The target is a DUF961 domain-containing protein from Collinsella: MAYKLDLNGHRFFLAGNSIAYEYDRATNQRTDKIEGVRFDVVDLQNGYEHLNVLVAGAPTLLFDPDNDEIPTGTEVVFTNLNARPYVGRNGRIAVTASADACRLANQQRGKE

The starting design is an 80-residue minibinder: MSEEELVRKAQQIALLYVYAIEHIENPVEIEKFMDKRAEEAGLSEKLTDEVFDRIIELLQNGGFYEESLKSLVEEIVRSQ

Predicted structure:
Amino acid sequence: MAYKLDLNGHRFFLAGNSIAYEYDRATNQRTDKIEGVRFDVVDLQNGYEHLNVLVAGAPTLLFDPDNDEIPTGTEVVFTNLNARPYVGRNGRIAVTASADACRLANQQRGKE
Amino acid sequence: MSEEELVRKAQQIALLYVYAIEHIENPVEIEKFMDKRAEEAGLSEKLTDEVFDRIIELLQNGGFYEESLKSLVEEIVRSQ
């Protein structure tokens, strides 16, 4: 049984984004099939710890990782964010997460 | 196996580890799957343990970026 972290109400600043590709378990190779986008965010209510969030499907990068610098304080909001801890073989803990969508907070709050 | 080939294989295995963590819910299954794949790729148990621990540390501290992960793994391999 996996425990889930309750991140309800947390605020996140975007630190980076990149295309996520599917992997072929038989060959250990990344395929050319796009799985989605990984968002590297900083959790403002958890000591500015980083969180990697995979948004599956065909989402668009918010920033071009090769050509853009992300402004400091770029806030994002996730839809249906699910986060869980992963404990590595030496006891080190990371958090893995997924969400249905990611948007810029000030432009996408549904005020339109 | 040459050092350059070992770097490439270790980088493949490291990227696969992140993928496994994201897609397999059971951590016991993740570690079993990854030990098998690392062994098949020719990585020693010692190198595998160090790479995987450093990947978890990377995920804690700066998020996942493929270039950063590849650079970290190359450093680990070449320091052996």

The site spans several strands of the target and their adjoining loops. On one side, the binder's I21, I30 and I56 gather around the target's Y86, while acidic binder residues pair with the target's R89 and R92. On the other, the binder's first helix lies against the target's Y23, and its fourth helix reaches the target's R30. All structures and effects on binding described here are computed predictions, not measurements. Each variant is compared with the template, the best design up to that point, and every swap is made in the binder.

With E31H/E66D in place, the binder is predicted to underperform the template. In helix 2, H31 keeps the glutamate's hydrogen bond to the target's Y86 but only packs against the target's R89, where there was a salt bridge. In helix 4, D66 keeps the salt bridge to the target's R30 and adds one to its R38. The cost may lie around the target's R89 and N90, which also lose packing from the binder's F52 and D53, but the two swaps cannot be separated.

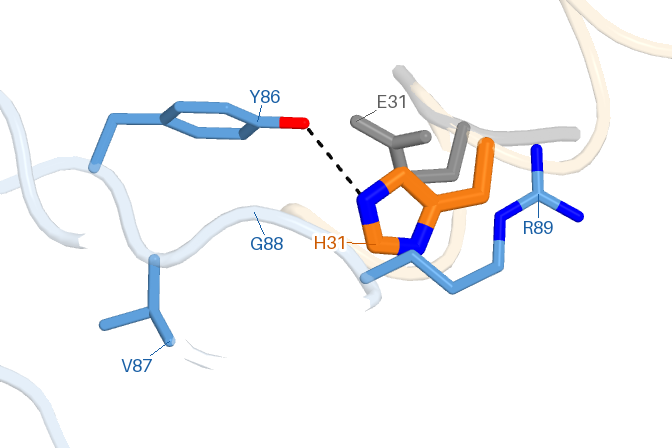
E31H is shown with the old side chain in gray, the new one in orange, and target residues Y86, V87, G88 and R89 in blue. Only one of the repeated predictions is pictured each time, with dashes for its possible hydrogen bonds; some don't hold up in repeat predictions, and the text doesn't count them.

For Y65S, the computed result is weaker binding. The tyrosine, in the loop before helix 4, hydrogen-bonds to the target's backbone at A15 and G16 and rests on that glycine. Serine makes no lasting contact, probably because its hydroxyl cannot reach as far and it has no ring to cover the exposed backbone.

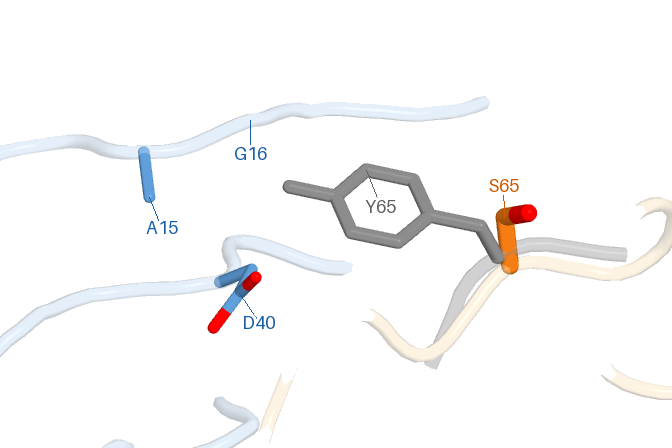
Y65S is shown with target residues A15, G16 and D40.

I21A/D49M pushes predicted binding sharply downward. In the template, I21 of helix 1 packs against the target's Y86 and T96 and shares a backbone hydrogen bond with its R84, while D49 of helix 3 pairs with the target's R89. The variant cannot be placed reliably on the target, so its contacts are unknown. Lost hydrophobic bulk, lost charge or both could be responsible.

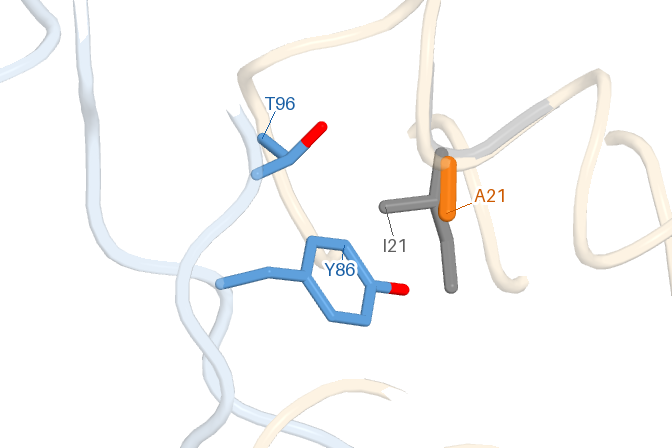
I21A, overlaid on the template's pose, is shown with target residues Y86 and T96.

Of the template and the L15F/L16A/E66D variant, the better predicted binder is the variant. In helix 1, F15 keeps the leucine's contact with the target's Y23 and extends to its R30, while the smaller A16 stays on Y23 and releases the target's N28. D66 again pairs with both R30 and R38 of the target. Elsewhere, the binder's Y17 gains packing and a hydrogen bond with the target's Y86, and the binder's Y19 meets the target's R25. An aromatic ring and a carboxylate plausibly suit this arginine-rich patch, since arginine offers a flat face as well as a charge. No one swap can be credited, and all three pass into the new template.

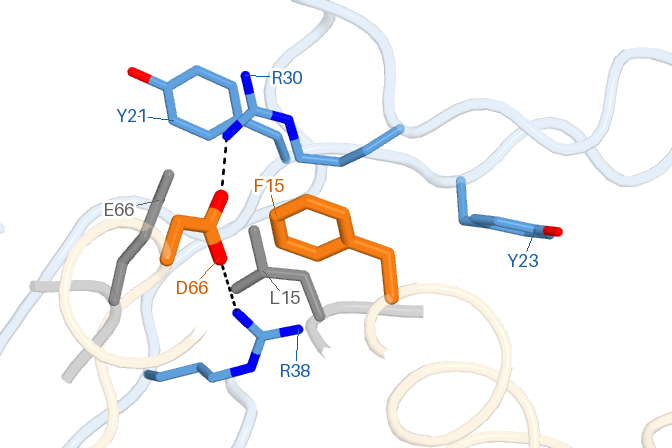
E66D and L15F are shown with target residues Y21, Y23, R30 and R38.

The modelled grip of the I56F/F64W variant is looser than the template's. In helix 3, F56 adds the target's G88 and I93 to the isoleucine's partners, Y86, R92 and A94, while W64 in the following loop lies on the target's R38 as phenylalanine does. However, the binder's E31 loses its hydrogen bond to the target's Y86, and the binder's D53 its salt bridge to R92. The added bulk may disturb these polar pairs.

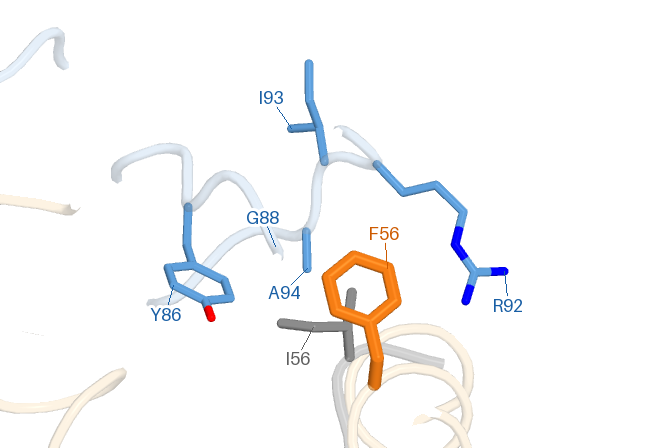
I56F is shown with target residues Y86, G88, R92, I93 and A94.

The binder bearing R37I/I56S/Y65S is expected to fall far short of the template, and no dependable complex emerges. The template's R37, in helix 2, hydrogen-bonds to the target's N28 and R25 backbone, which an isoleucine side chain cannot do. The two serines replace side chains that cover the target's Y86, R92 and A94 (from position 56) and its N17 and S18 (from position 65). Stripping three patches at once probably leaves too little to hold the binder in place.

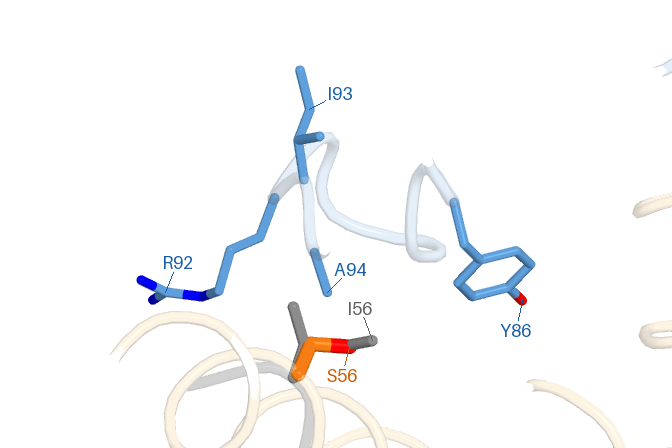
I56S, overlaid on the template's pose, is shown with target residues Y86, R92, I93 and A94.

With I21A/D66E in place, predicted binding drops far below the template's, and the binder's position is uncertain. Alanine shortens the side chain that meets the target's Y86 and T96, while glutamate lengthens the one pairing with its R30 and R38. Both variants containing I21A fare very poorly, which suggests that the isoleucine is an anchor, although neither isolates it.

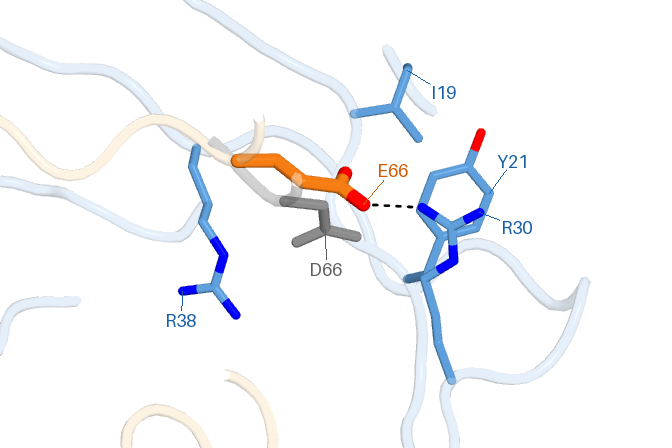
D66E is shown with target residues I19, Y21, R30 and R38.

Weaker binding is computed for I30V/D66E. In helix 2, V30 still touches the target's Y86 with one carbon fewer, but E66 pairs only with the target's R30 and gives up its R38. The binder's F15 also leaves R30, its A16 shifts from the target's Y23 to N28, and its Y17 loses the hydrogen bond to Y86. The shorter aspartate seems better placed to serve both arginines, though the valine may share the blame.

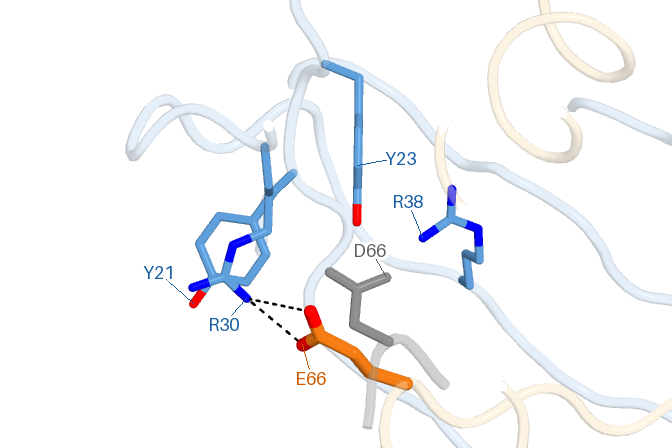
D66E is shown with target residues Y21, Y23, R30 and R38.

A16L/F33Y/D66E drives modelled binding steeply downward. L16 meets the target's R25 and N28 instead of its Y23, and Y33 in helix 2 stays against R25 as phenylalanine does. E66 again lacks the salt bridge to the target's R38, while the binder's F15 and Y17 come away from the target's R30 and Y86, respectively. Two of these swaps restore starting residues, and the loss of contacts gained since the start probably explains part of the decline.

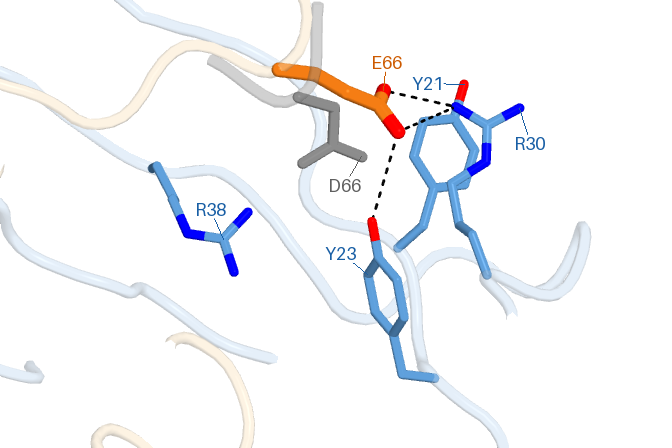
D66E is shown among target residues Y21, Y23, R30 and R38.

Between the template and the F33L/E40K variant, the prediction favors the template by a wide margin. Both swaps lie in helix 2, where F33 rests on the target's R25 and E40 only grazes its N28. Neither replacement holds a contact, and the binder's F15 and Y17 again lose the target's R30 and Y86. Removing a ring from an arginine, or adding positive charge near an already basic loop, could each be unfavorable.

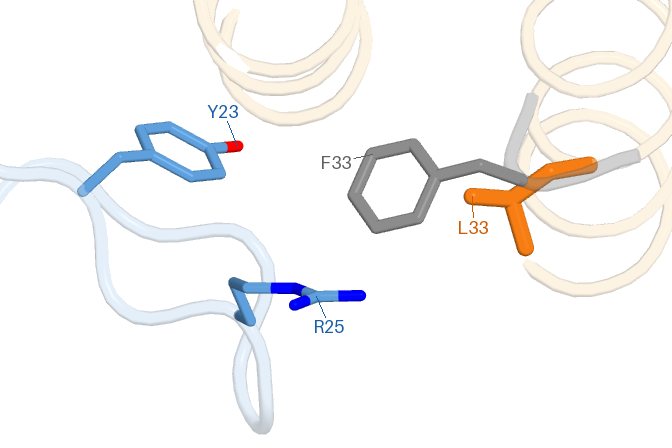
F33L is shown with target residues Y23 and R25.

The Y19F/I56R variant's predicted hold is far looser than the template's, with no trustworthy bound arrangement. F19 retains the ring that in the template lies on the target's Y23 and R25, losing only a hydroxyl. R56 is the more drastic change, putting a positive charge where isoleucine packs against the target's Y86, A94 and positively charged R92. It is the likelier cause, but a role for the hydroxyl cannot be excluded.

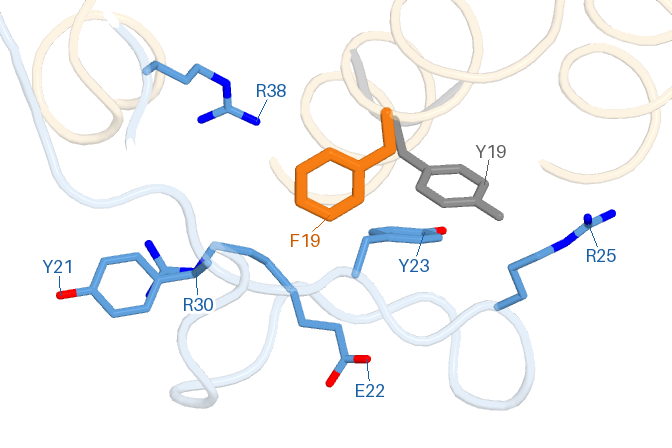
Y19F, overlaid on the template's pose, is shown with target residues including Y21, Y23, R25 and R30.

The binder bearing E31H/K70E is predicted to outperform the template. In helix 4, K70 has no stable partner, whereas E70 forms a salt bridge with the target's R30. H31 stays against the target's R89 but gives up the salt bridge to it and the hydrogen bond to the target's Y86, and the binder's D49 and F52 also lose R89. Meanwhile, the binder's F64 and Y65 gain contacts with the target's N52 and D40, respectively. Since E31H also appears in a weaker variant, the charge reversal is the more plausible source of the gain, though it is not tested alone. Both swaps join the template.

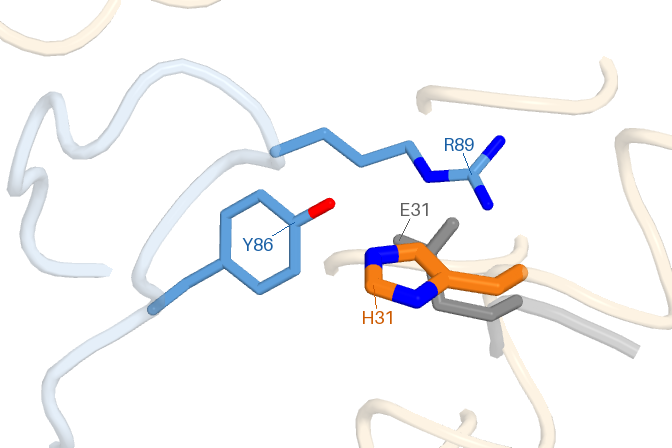
E31H is shown with target residues Y86 and R89.

With Q12M/I56L/L59R in place, the binder is expected to do far worse than the template, and its placement is unresolved. The template's Q12, in helix 1, only brushes the target's Y23, N28 and Q29. In helix 3, I56 lies on the target's Y86 and R92, and L59 on its A94. Changing the branching at position 56 and putting a long, charged side chain at 59 may spoil this packing, but the individual effects are unknown.

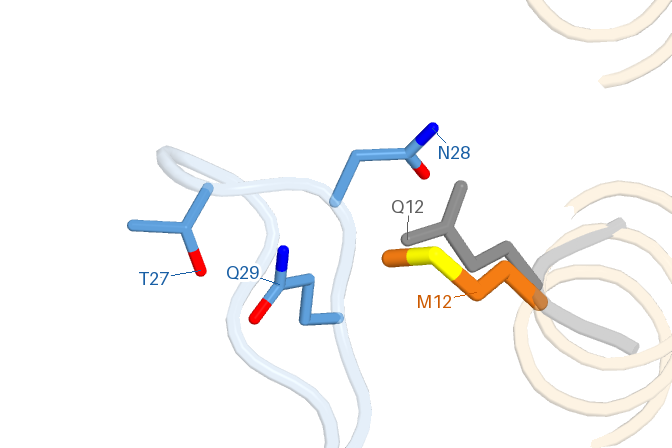
Q12M, overlaid on the template's pose, is shown with target residues T27, N28 and Q29.

For F64A, the computed result is tighter binding. Phenylalanine lies against the target's R38 and N52, whereas alanine gives up that packing and makes a backbone hydrogen bond to N52. Further backbone hydrogen bonds link the binder's L59 to the target's N52 and the binder's E22 to the target's R84. A small side chain probably lets the loop settle closer to the target's strands, a reading consistent with the weaker variant carrying tryptophan here. The gain belongs to this swap alone, and it enters the template.

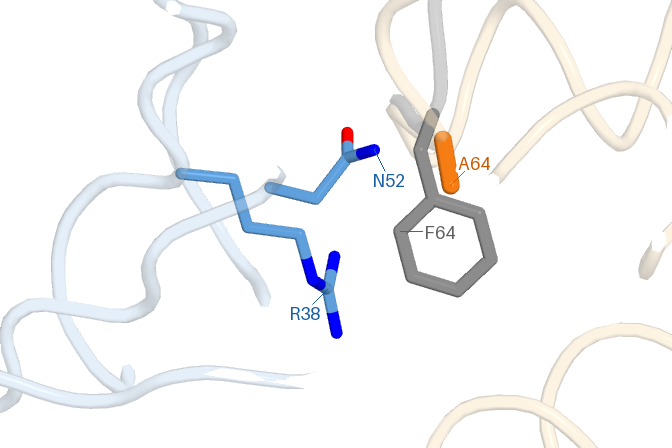
F64A is shown with target residues R38 and N52.

Q12N/F52Y/Y65S moves predicted binding downward. In this template, Y65 spreads over the target's G16, N17, S18, R38 and D40 and hydrogen-bonds to the backbone of the first two, whereas serine merely skims S18. N12 loses the glutamine's packing on the target's Q29 and its hydrogen bond to the R30 backbone, and neither residue at binder position 52 holds a contact. The binder's A64 also loses its bond to the target's N52. Because Y65S is unfavorable by itself, it probably contributes here too.

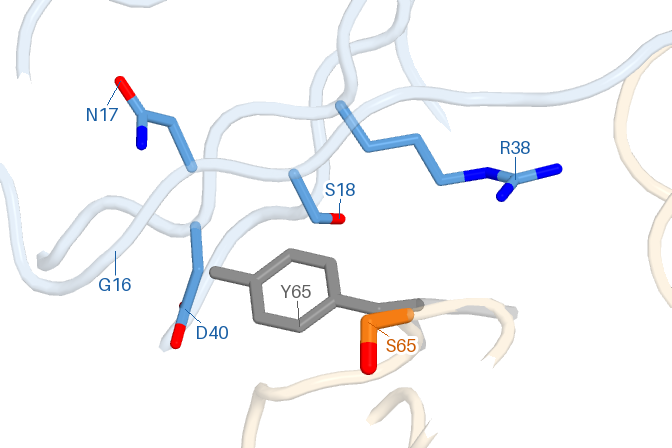
Y65S is shown with target residues G16, N17, S18, R38 and D40.

Of the template and the D53N/N61A variant, the template is by far the better predicted binder. In its helix 3, D53 hydrogen-bonds to the target's N90, and N61 shares a backbone hydrogen bond with the target's H50. The variant yields no reliable complex for comparison. Removing a negative charge near the target's R92 may matter, but these contacts do not explain so large a loss.

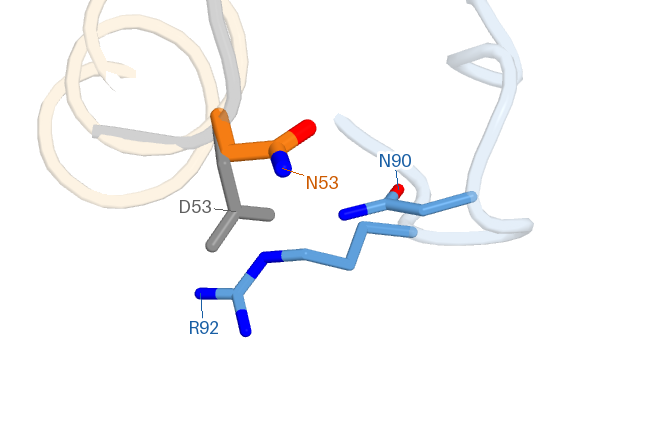
D53N, overlaid on the template's pose, is shown with target residues N90 and R92.

The best design overall carries L15F/L16A/E31H/F64A/E66D/K70E. Its interface is modelled with confidence, and it is predicted to bind far better than the starting design. Its sequence is: MSEEELVRKAQQIAFAYVYAIEHIENPVEIHKFMDKRAEEAGLSEKLTDEVFDRIIELLQNGGAYDESLESLVEEIVRSQ

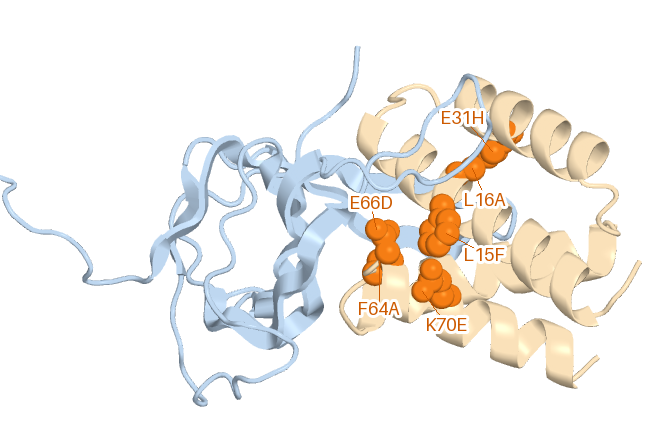
The final complex is shown with the target in pale blue, the binder in pale orange, and side chains that differ from the start as orange spheres.

The predictions favor a binder that surrounds the target's Y86 with branched hydrophobic side chains, I21, I30 and I56, supported by the binder's Y17 and by L59 on the target's A94. Over the target's Y23, R25 and R30, they favor aromatic rings at binder positions 15, 19 and 33, with a small residue at 16. Acidic residues suit the binder's helix 4, where aspartate at 66 reaches both R30 and R38 of the target and glutamate at 70 adds a second salt bridge to R30. These preferences are inferred from combined swaps. The most direct evidence concerns the binder's loop before helix 4, where single swaps favor alanine over phenylalanine at 64 and tyrosine over serine at 65. The predictions therefore argue against bulk at 64 or truncation at 65 and, less directly, against shrinking the binder's I21, replacing its I56, lengthening its D66, removing its polar R37, D53 and N61, or introducing positive charge near the target's arginines.